# Nanobody variants against an ASCH domain-containing protein

The target was an ASCH domain-containing protein, or possibly one domain of it. Its binding site combined largely hydrophobic strand residues with neighbouring loops.

Target sequence: MLYFAAVRRIARMGSMQPELSWPFEGEVFPQGLLAVVQKTVSAGEFPALTVIHDDEGDWLVSDGVHDPNDGASKLRHLHHVVDLDPSLARLATMPPGHVAWRATRYDVWTIEEWTYPDE

Starting nanobody (VHH): QLQLQESGPGLVKPSETLSLTCTVSGGSISSGFYQWGWIRQPPGKGLEWIGHIFGGRHPSYEPSLENRVTISVDTSKNQFSLKLSSVTAADTAVYYCARSFLFRMIDHRGQGTLVTVSS

Here is the predicted structure of the unmutated complex.
């Protein structure tokens, strides 16, 4: 609950930039697009194993291995994460209200519908 | 829709192993996005996280319980389980199984089952 609320507030601030709305031109992540990125992923310590494109249009990237509530997740330009791991590039066409996950960095993404639980 | 139901003995003798099963219906435990786990509430105390298992392979446990706890998954029965060894009266609690995302954000849990540790 606590981490989740803080993360969504930060992500909503980033999503107020209208030219960064999905669907993206050319099916690529825009250079200015921000996402909430788990520190282990942004530091290059662990691969991204979970990517959320939520129902409000915000993006979250996590390693799916460590508890994101114990470490800072921060707004980062998503293209930097894609530069580190080009396998994320195909997720630019993933619609809102979906999550992508994989077991290892070498597996293909599984994409599922997902929305935040109601309160 | 998705429902979780705890089952197992309500009375366990000291030094023995507490064993519970969570049966999931209305959804699959095969998704690698969710964590499947256990929490408990001892009498007169708050909720305590016991642990969870991610993608059927990566258990994470409360450090104080780590040497006594095992969480496992049976995908063929759509079930996951808790074993807590060497129990004492301090392990008396209402036990809940839960589905979570991002490690600690619970979106579904069972109704709970009281387990009493008593001679």
């Amino acid at each position: 609950m606590l981490y989740f609320a803080a993360v969504r507030r930060i992500a909503r601030m980033g999503s107020m930039q209208p030219e960064l709305s999905w669907p993206f031109e050319g099916e690529v992540f825009p250079q200015g697009l921000l996402a909430v990125v788990q520190k282990t992923v942004s530091a290059g310590e662990f691969p991204a194993l979970t990517v959320i494109h939520d129902d409000e249009g915000d993006w979250l990237v996590s390693d799916g291995v460590h508890d994101p509530n114990d470490g800072a997740s921060k707004l980062r330009h998503l293209h930097h994460v894609v530069d580190l791991d080009p396998s994320l590039a195909r997720l630019a066409t993933m619609p809102p209200g979906h999550v992508a996950w994989r077991a290892t960095r070498y597996d293909v993404w599984t994409i599922e519908e997902w929305t935040y639980p109601d309160e | 829709q998705l429902q979780l139901q705890e089952s197992g003995p309500g009375l366990v003798k000291p030094s023995e192993t507490l064993s519970l099963t969570c049966t999931v219906s209305g959804g699959s435990i095969s998704s690698g996005f969710y964590q499947w786990g256990w929490i408990r509430q001892p009498p007169g105390k708050g909720l305590e996280w016991i642990g969870h298992i991610f993608g059927g392979r990566h258990p994470s446990y409360e450090p104080s319980l780590e040497n006594r706890v095992t969480i496992s998954v049976d995908t063929s029965k759509n079930q996951f389980s808790l074993k807590l060894s060497s129990v004492t009266a301090a392990d008396t609690a209402v036990y809940y199984c839960a589905r979570s995302f991002l490690f600690r954000m619970i979106d579904h849990r069972g109704q709970g089952t009281l387990v009493t540790v008593s001679s």

Residues are numbered sequentially along each chain, rather than by an antibody scheme. Initially, the binder's CDR1 lay against target T50, I52, V99, W101 and W114, and CDR2 met target G64. CDR3 reached the target's V65–N69 loop and both ends of its chain. All structures and binding effects were computed, not measured.

## Round 1

With R57→W in CDR2, predicted binding fell. Arginine had only grazed target A103, whereas tryptophan packed against A103 and T104. Binder F103, however, lost target V65, suggesting that the bulky ring was accommodated at a cost elsewhere. The starting design remained the baseline.

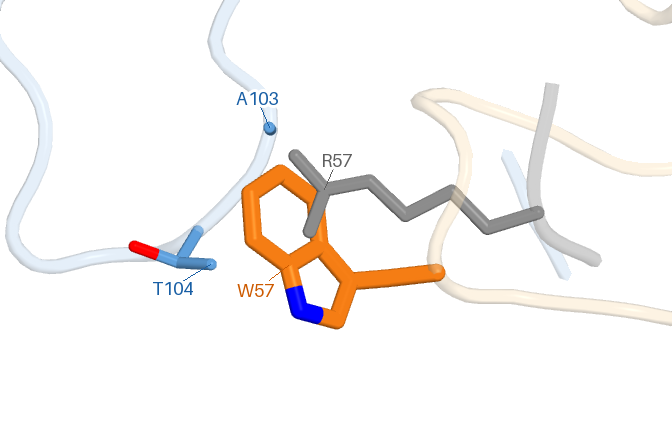
R57→W near target A103 and T104, with the old side chain gray, the new one orange and target residues blue. Here and below, any dashes link polar atoms that lie close in one sampled model; the description keeps to bonds found in a majority of the models.

## Round 2

Modelled binding after L102→V and F103→I in CDR3 was much weaker. The leucine had contacted target F4, L60 and N69, and the phenylalanine had covered target V65–P68. The variant could not be placed reliably. Smaller, β-branched side chains may have fitted poorly, but neither change was tested alone, and neither was kept.

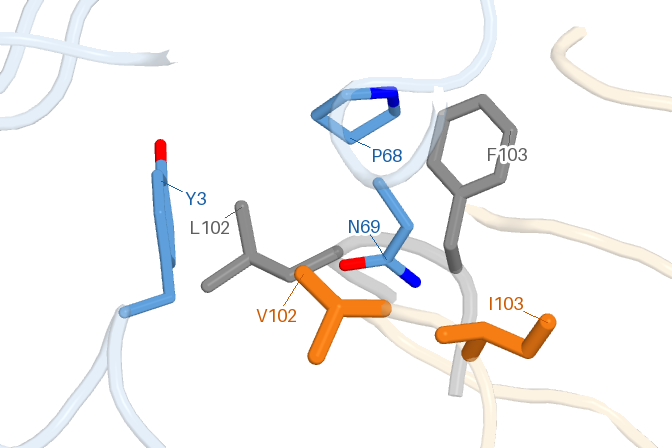
L102→V and F103→I, with the old binder overlaid on the new pose, near target Y3, P68 and N69.

## Round 3

With F103→K in place, predicted binding was far weaker than for the baseline. A flexible, charged side chain replaced the ring on target V65–P68, and no dependable binding mode emerged. This loop appeared to need an aromatic partner more than a countercharge for D67. The change was dropped.

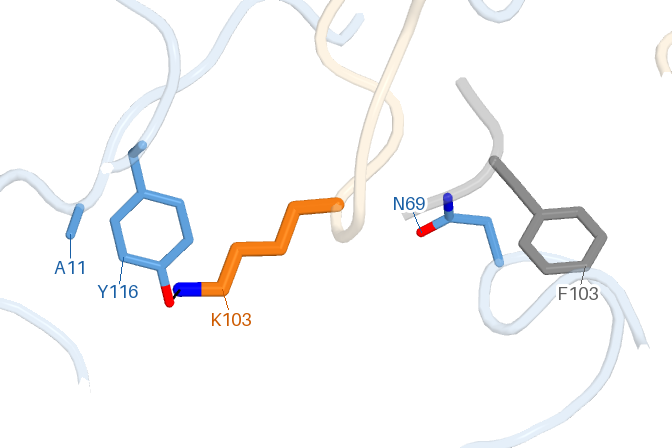
F103→K, with the old binder overlaid on the new pose, near target A11, N69 and Y116.

## Round 4

This round introduced F103→I and R104→A, and computed affinity worsened sharply. The pair removed both the ring on target V65–P68 and the arginine's salt bridge to target D67, leaving the binder's placement uncertain. The two losses could not be separated, and the baseline stood.

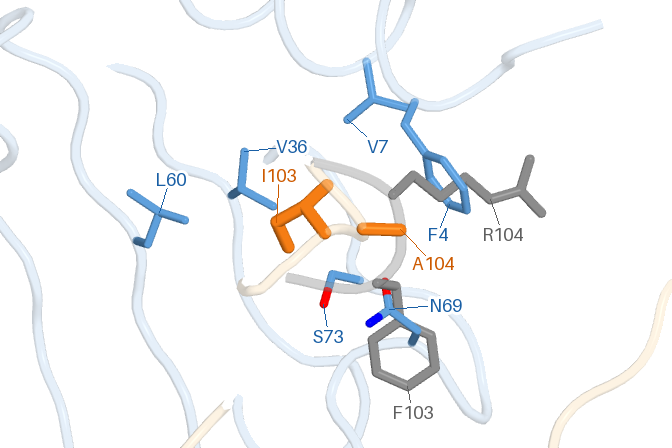
F103→I and R104→A, with the old binder overlaid on the new pose, near target F4, L60 and N69.

## Round 5

After F33→P in CDR1 and R57→I in CDR2, the complex was predicted to form more readily. Proline retained target V99 and W101 but gave up T50, I52 and W114, while isoleucine only brushed target A103 and T104.

Elsewhere, binder H52 gained a hydrogen bond to the target V65 backbone, binder F54 reached that same residue, and binder H58 met target F46. A smaller residue at 33 may have let CDR2 settle closer, although neither change could be credited alone. Both entered the baseline.

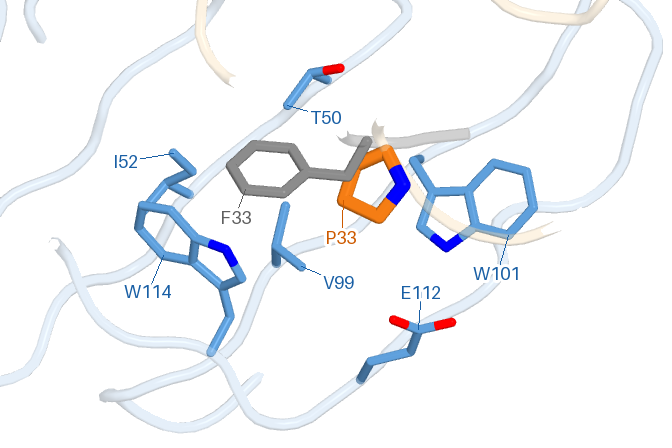
F33→P near target T50, I52, V99, W101 and W114.

## Round 6

With S30→E and P33→V in CDR1, modelled binding fell steeply. Position 30 stayed marginal to target W101, while valine kept target V99 and exchanged W101 for T50 and W114. CDR1 gained hydrogen bonds to target E112 and W114, but binder S60, L102 and M105 lost target V65, I52 and P117, respectively. Closer CDR1 contact may have unseated the other loops. The pair was discarded.

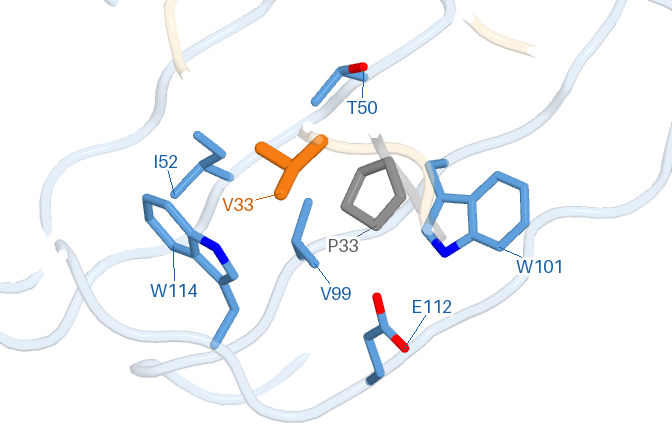
P33→V near target T50, V99, W101 and W114.

## Round 7

Predicted binding after S60→Y in CDR2 was stronger. Serine had contacted only target V65, whereas tyrosine extended to H66 as well. The larger, aromatic side chain probably covered more of this loop, and it was carried forward.

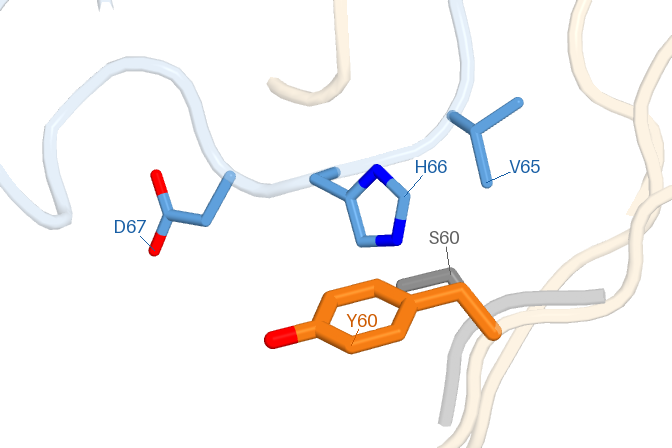
S60→Y near target V65, H66 and D67.

## Round 8

With G55→A and P59→T in CDR2, computed binding was stronger than for the baseline. Alanine's methyl group turned a glancing contact with target A103 into packing, while threonine, like proline, scarcely reached target V65. Binder L102 also gained target Y116. Filling a small gap or relaxing the backbone could have helped, and both changes were retained.

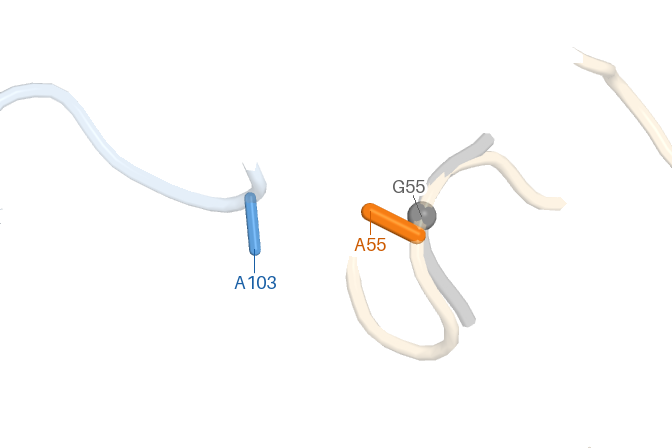
G55→A beside target A103.

## Round 9

The changes were S30→Y and H58→W, and predicted affinity was roughly maintained. Position 30 still only skimmed target W101. Like histidine, tryptophan lay against target F46, L49 and V65 and hydrogen-bonded to the A103 backbone, so the larger ring apparently added little. Contact with target Y116 passed from binder L102 to M105. The baseline was unchanged.

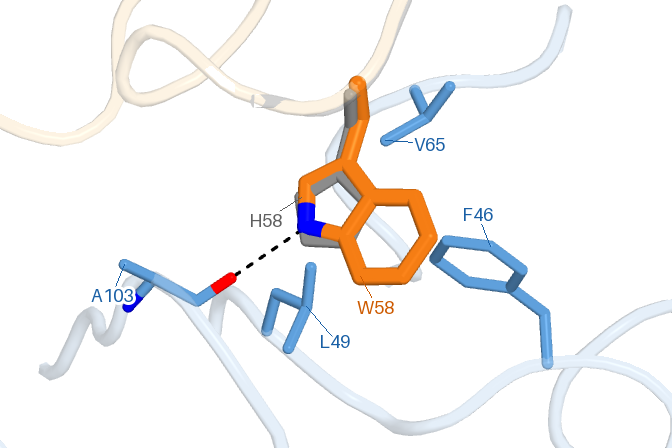
H58→W among target F46, L49, V65 and A103.

## Round 10

After G32→A and Y60→F, the complex was expected to form less readily. Alanine made firmer contact with target W101, but phenylalanine, lacking the hydroxyl, held target H66 without V65. Binder L102 traded target I52 for F4. Either change could have shifted the fit, and neither was adopted.

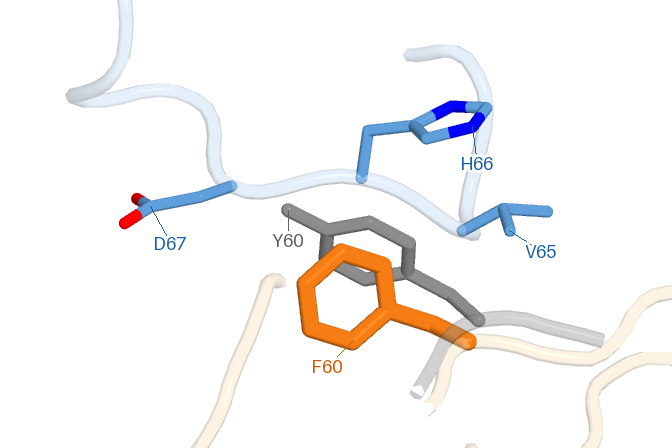
Y60→F near target V65, H66 and D67.

## Round 11

With I57→G in place, predicted binding dropped sharply. No reliable complex was obtained, although isoleucine had hardly touched target A103 and T104. Direct contacts therefore did not explain the loss; glycine may have made CDR2 too flexible. Isoleucine stayed.

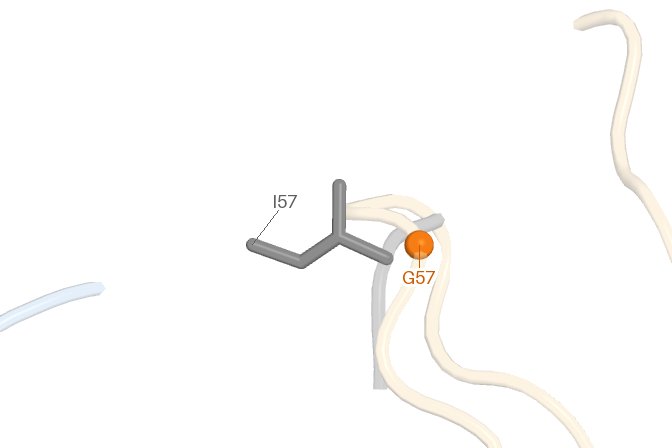
I57→G, with the old binder overlaid on the new pose and no target residue close enough to draw.

## Round 12

Computed binding after S30→Y and F54→W was weaker. Position 30 remained peripheral. Tryptophan preserved packing against target L49, G64 and V65 and added a hydrogen bond to the R102 backbone. However, binder H58 lost target L49, and binder L102 lost target I52 and L60. Since Y30 had been tolerated in round 9, crowding at 54 was the likelier cause. The baseline held.

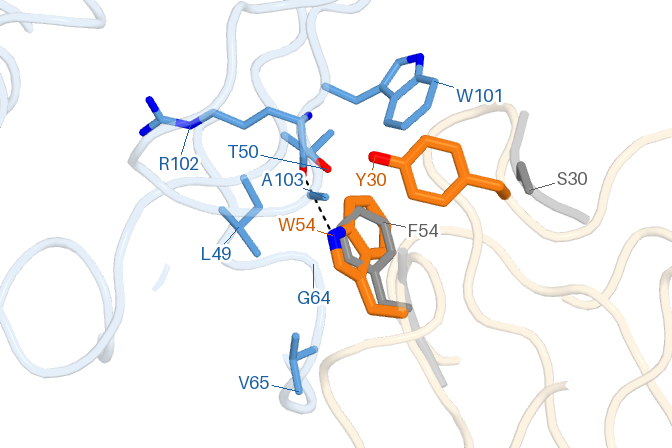
F54→W and S30→Y with target L49, G64, V65, W101 and R102.

## Round 13

With G32→W and H58→I, modelled binding was far weaker than for the baseline. The changes added bulk beside target W101 and E112 and removed the ring that had rested on target F46, L49 and V65. Either could account for the lack of a well-defined pose, and both were rejected.

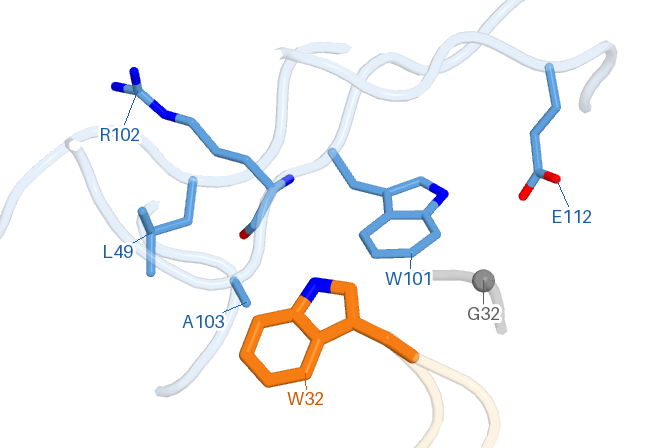
G32→W near target L49, W101 and E112.

## Round 14

This round introduced Q35→Y in CDR1, and predicted affinity worsened greatly. Tyrosine kept the hydrogen bond to the target G64 backbone and added packing there, while CDR3 gained contacts, including a salt bridge to target D67. Yet binder H52 and F54 lost their interactions with target V65, and binder H58 lost target F46. The ring may have wedged CDR2 away, undoing the gains of round 5. Glutamine was kept.

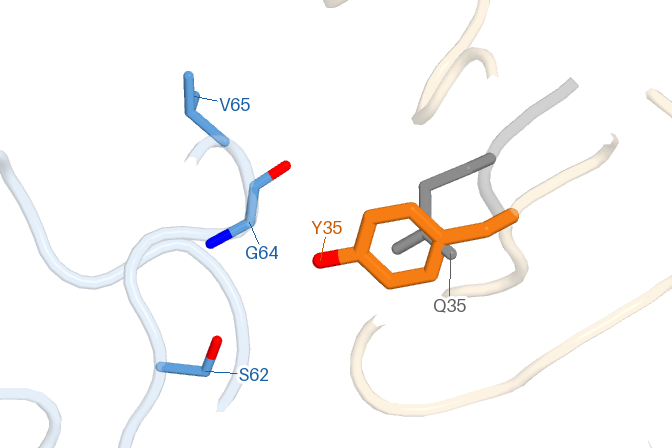
Q35→Y near target S62, G64 and V65.

## Round 15

After G32→I and Q35→H, the complex was predicted to form far less readily. Its geometry was too uncertain to assign contacts. Isoleucine may have crowded the space by target W101 and E112, or histidine may have missed glutamine's hydrogen bond to target G64. The baseline stood.

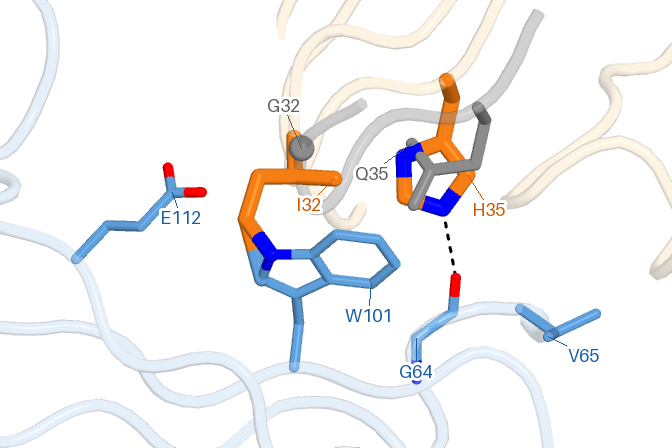
Q35→H and G32→I with target G64, V65, W101 and E112.

## Round 16

With G32→D in place, computed binding fell. Like glycine, aspartate only grazed target W101 and E112. Binder L102 exchanged target Y116 for F4, and binder R104 formed a salt bridge with target D67. Losing glycine's backbone freedom may have mattered, perhaps compounded by repulsion from target E112. Glycine was retained.

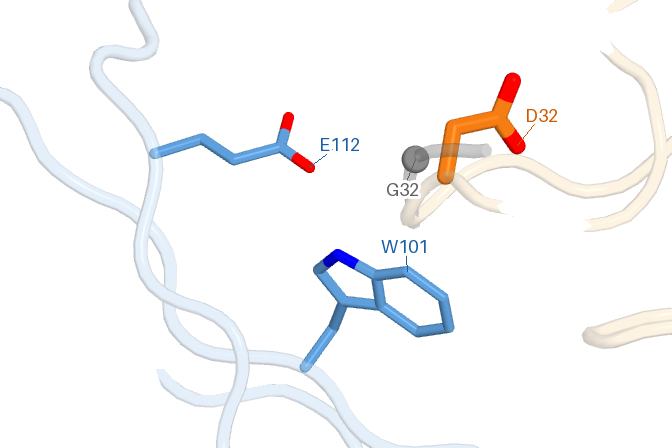
G32→D beside target W101 and E112.

## Round 17

Predicted binding after S30→F and F103→Y was about the same. Position 30 remained at the fringe of target W101, and tyrosine reproduced phenylalanine's packing against target H66, D67 and P68. This supported a need for an aromatic ring at 103, with room for a hydroxyl. The variant did not replace the baseline.

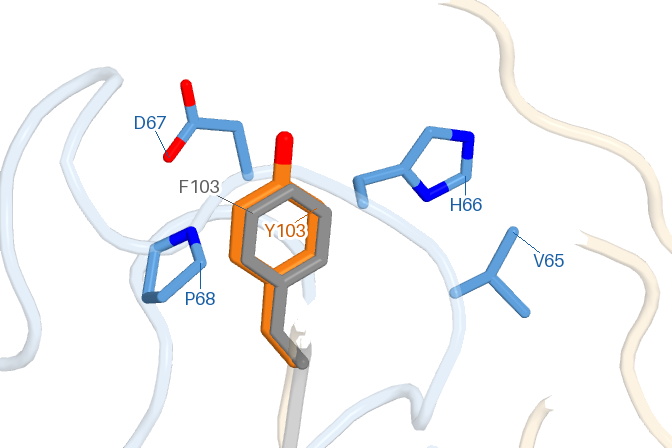
F103→Y near target V65, H66, D67 and P68.

## Round 18

With F54→G and Y60→L, modelled binding was much weaker than for the baseline. Glycine lost target L49 and scarcely reached G64 and V65, whereas leucine still contacted target V65 and H66. Binder A55 shifted from target A103 to L49, and binder H58 lost its interactions with both. Removing the ring at 54 plausibly disrupted CDR2 packing, though that change was not isolated. Neither change was kept.

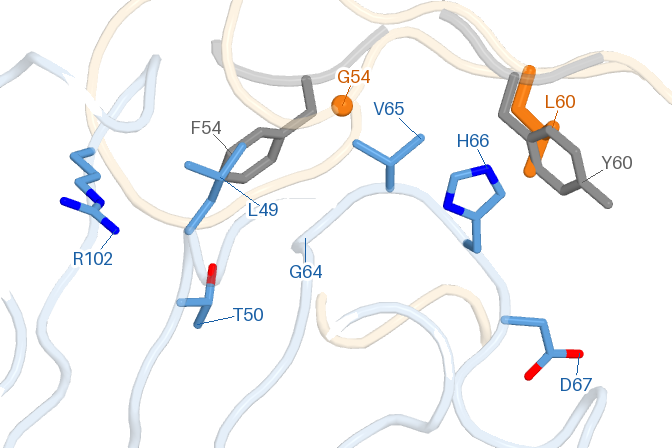
F54→G and Y60→L with target L49, G64, V65 and H66.

## What the predictions favored

The best design was the round 8 variant, carrying F33→P, G55→A, R57→I, P59→T and S60→Y. Its interface was modelled with confidence, and its predicted binding ranked far above that of the start.

Final sequence: QLQLQESGPGLVKPSETLSLTCTVSGGSISSGPYQWGWIRQPPGKGLEWIGHIFAGIHTYYEPSLENRVTISVDTSKNQFSLKLSSVTAADTAVYYCARSFLFRMIDHRGQGTLVTVSS

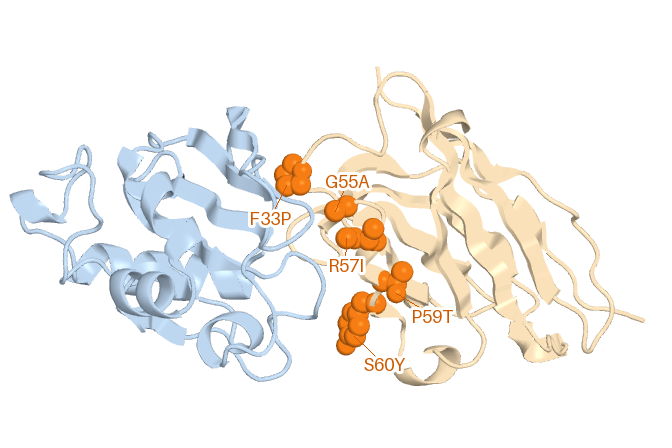
The final complex, with the target pale blue, the binder pale orange and side chains that differ from the start as orange spheres.

The predictions favored aromatic coverage of the target's G64–P68 loop and nearby F46 and L49. On the binder, this meant phenylalanine at 54, histidine or tryptophan at 58, tyrosine at 60, and phenylalanine or tyrosine at 103. Binder Q35, H52 and H58 supplied hydrogen bonds to the target backbone. Compact P33 and A55 fitted against target V99/W101 and A103, respectively, while the binder's hydrophobic F101 and L102 covered target I52, L60, W114, Y116 and P117.

The predictions disfavored losing the ring at binder position 103, placing tyrosine at 35, or using glycine or tryptophan at 57. Every variant that replaced binder G32 or F54 also ranked lower. Extra local contacts, even a salt bridge to target D67, did not compensate when CDR2 lost its fit against the target.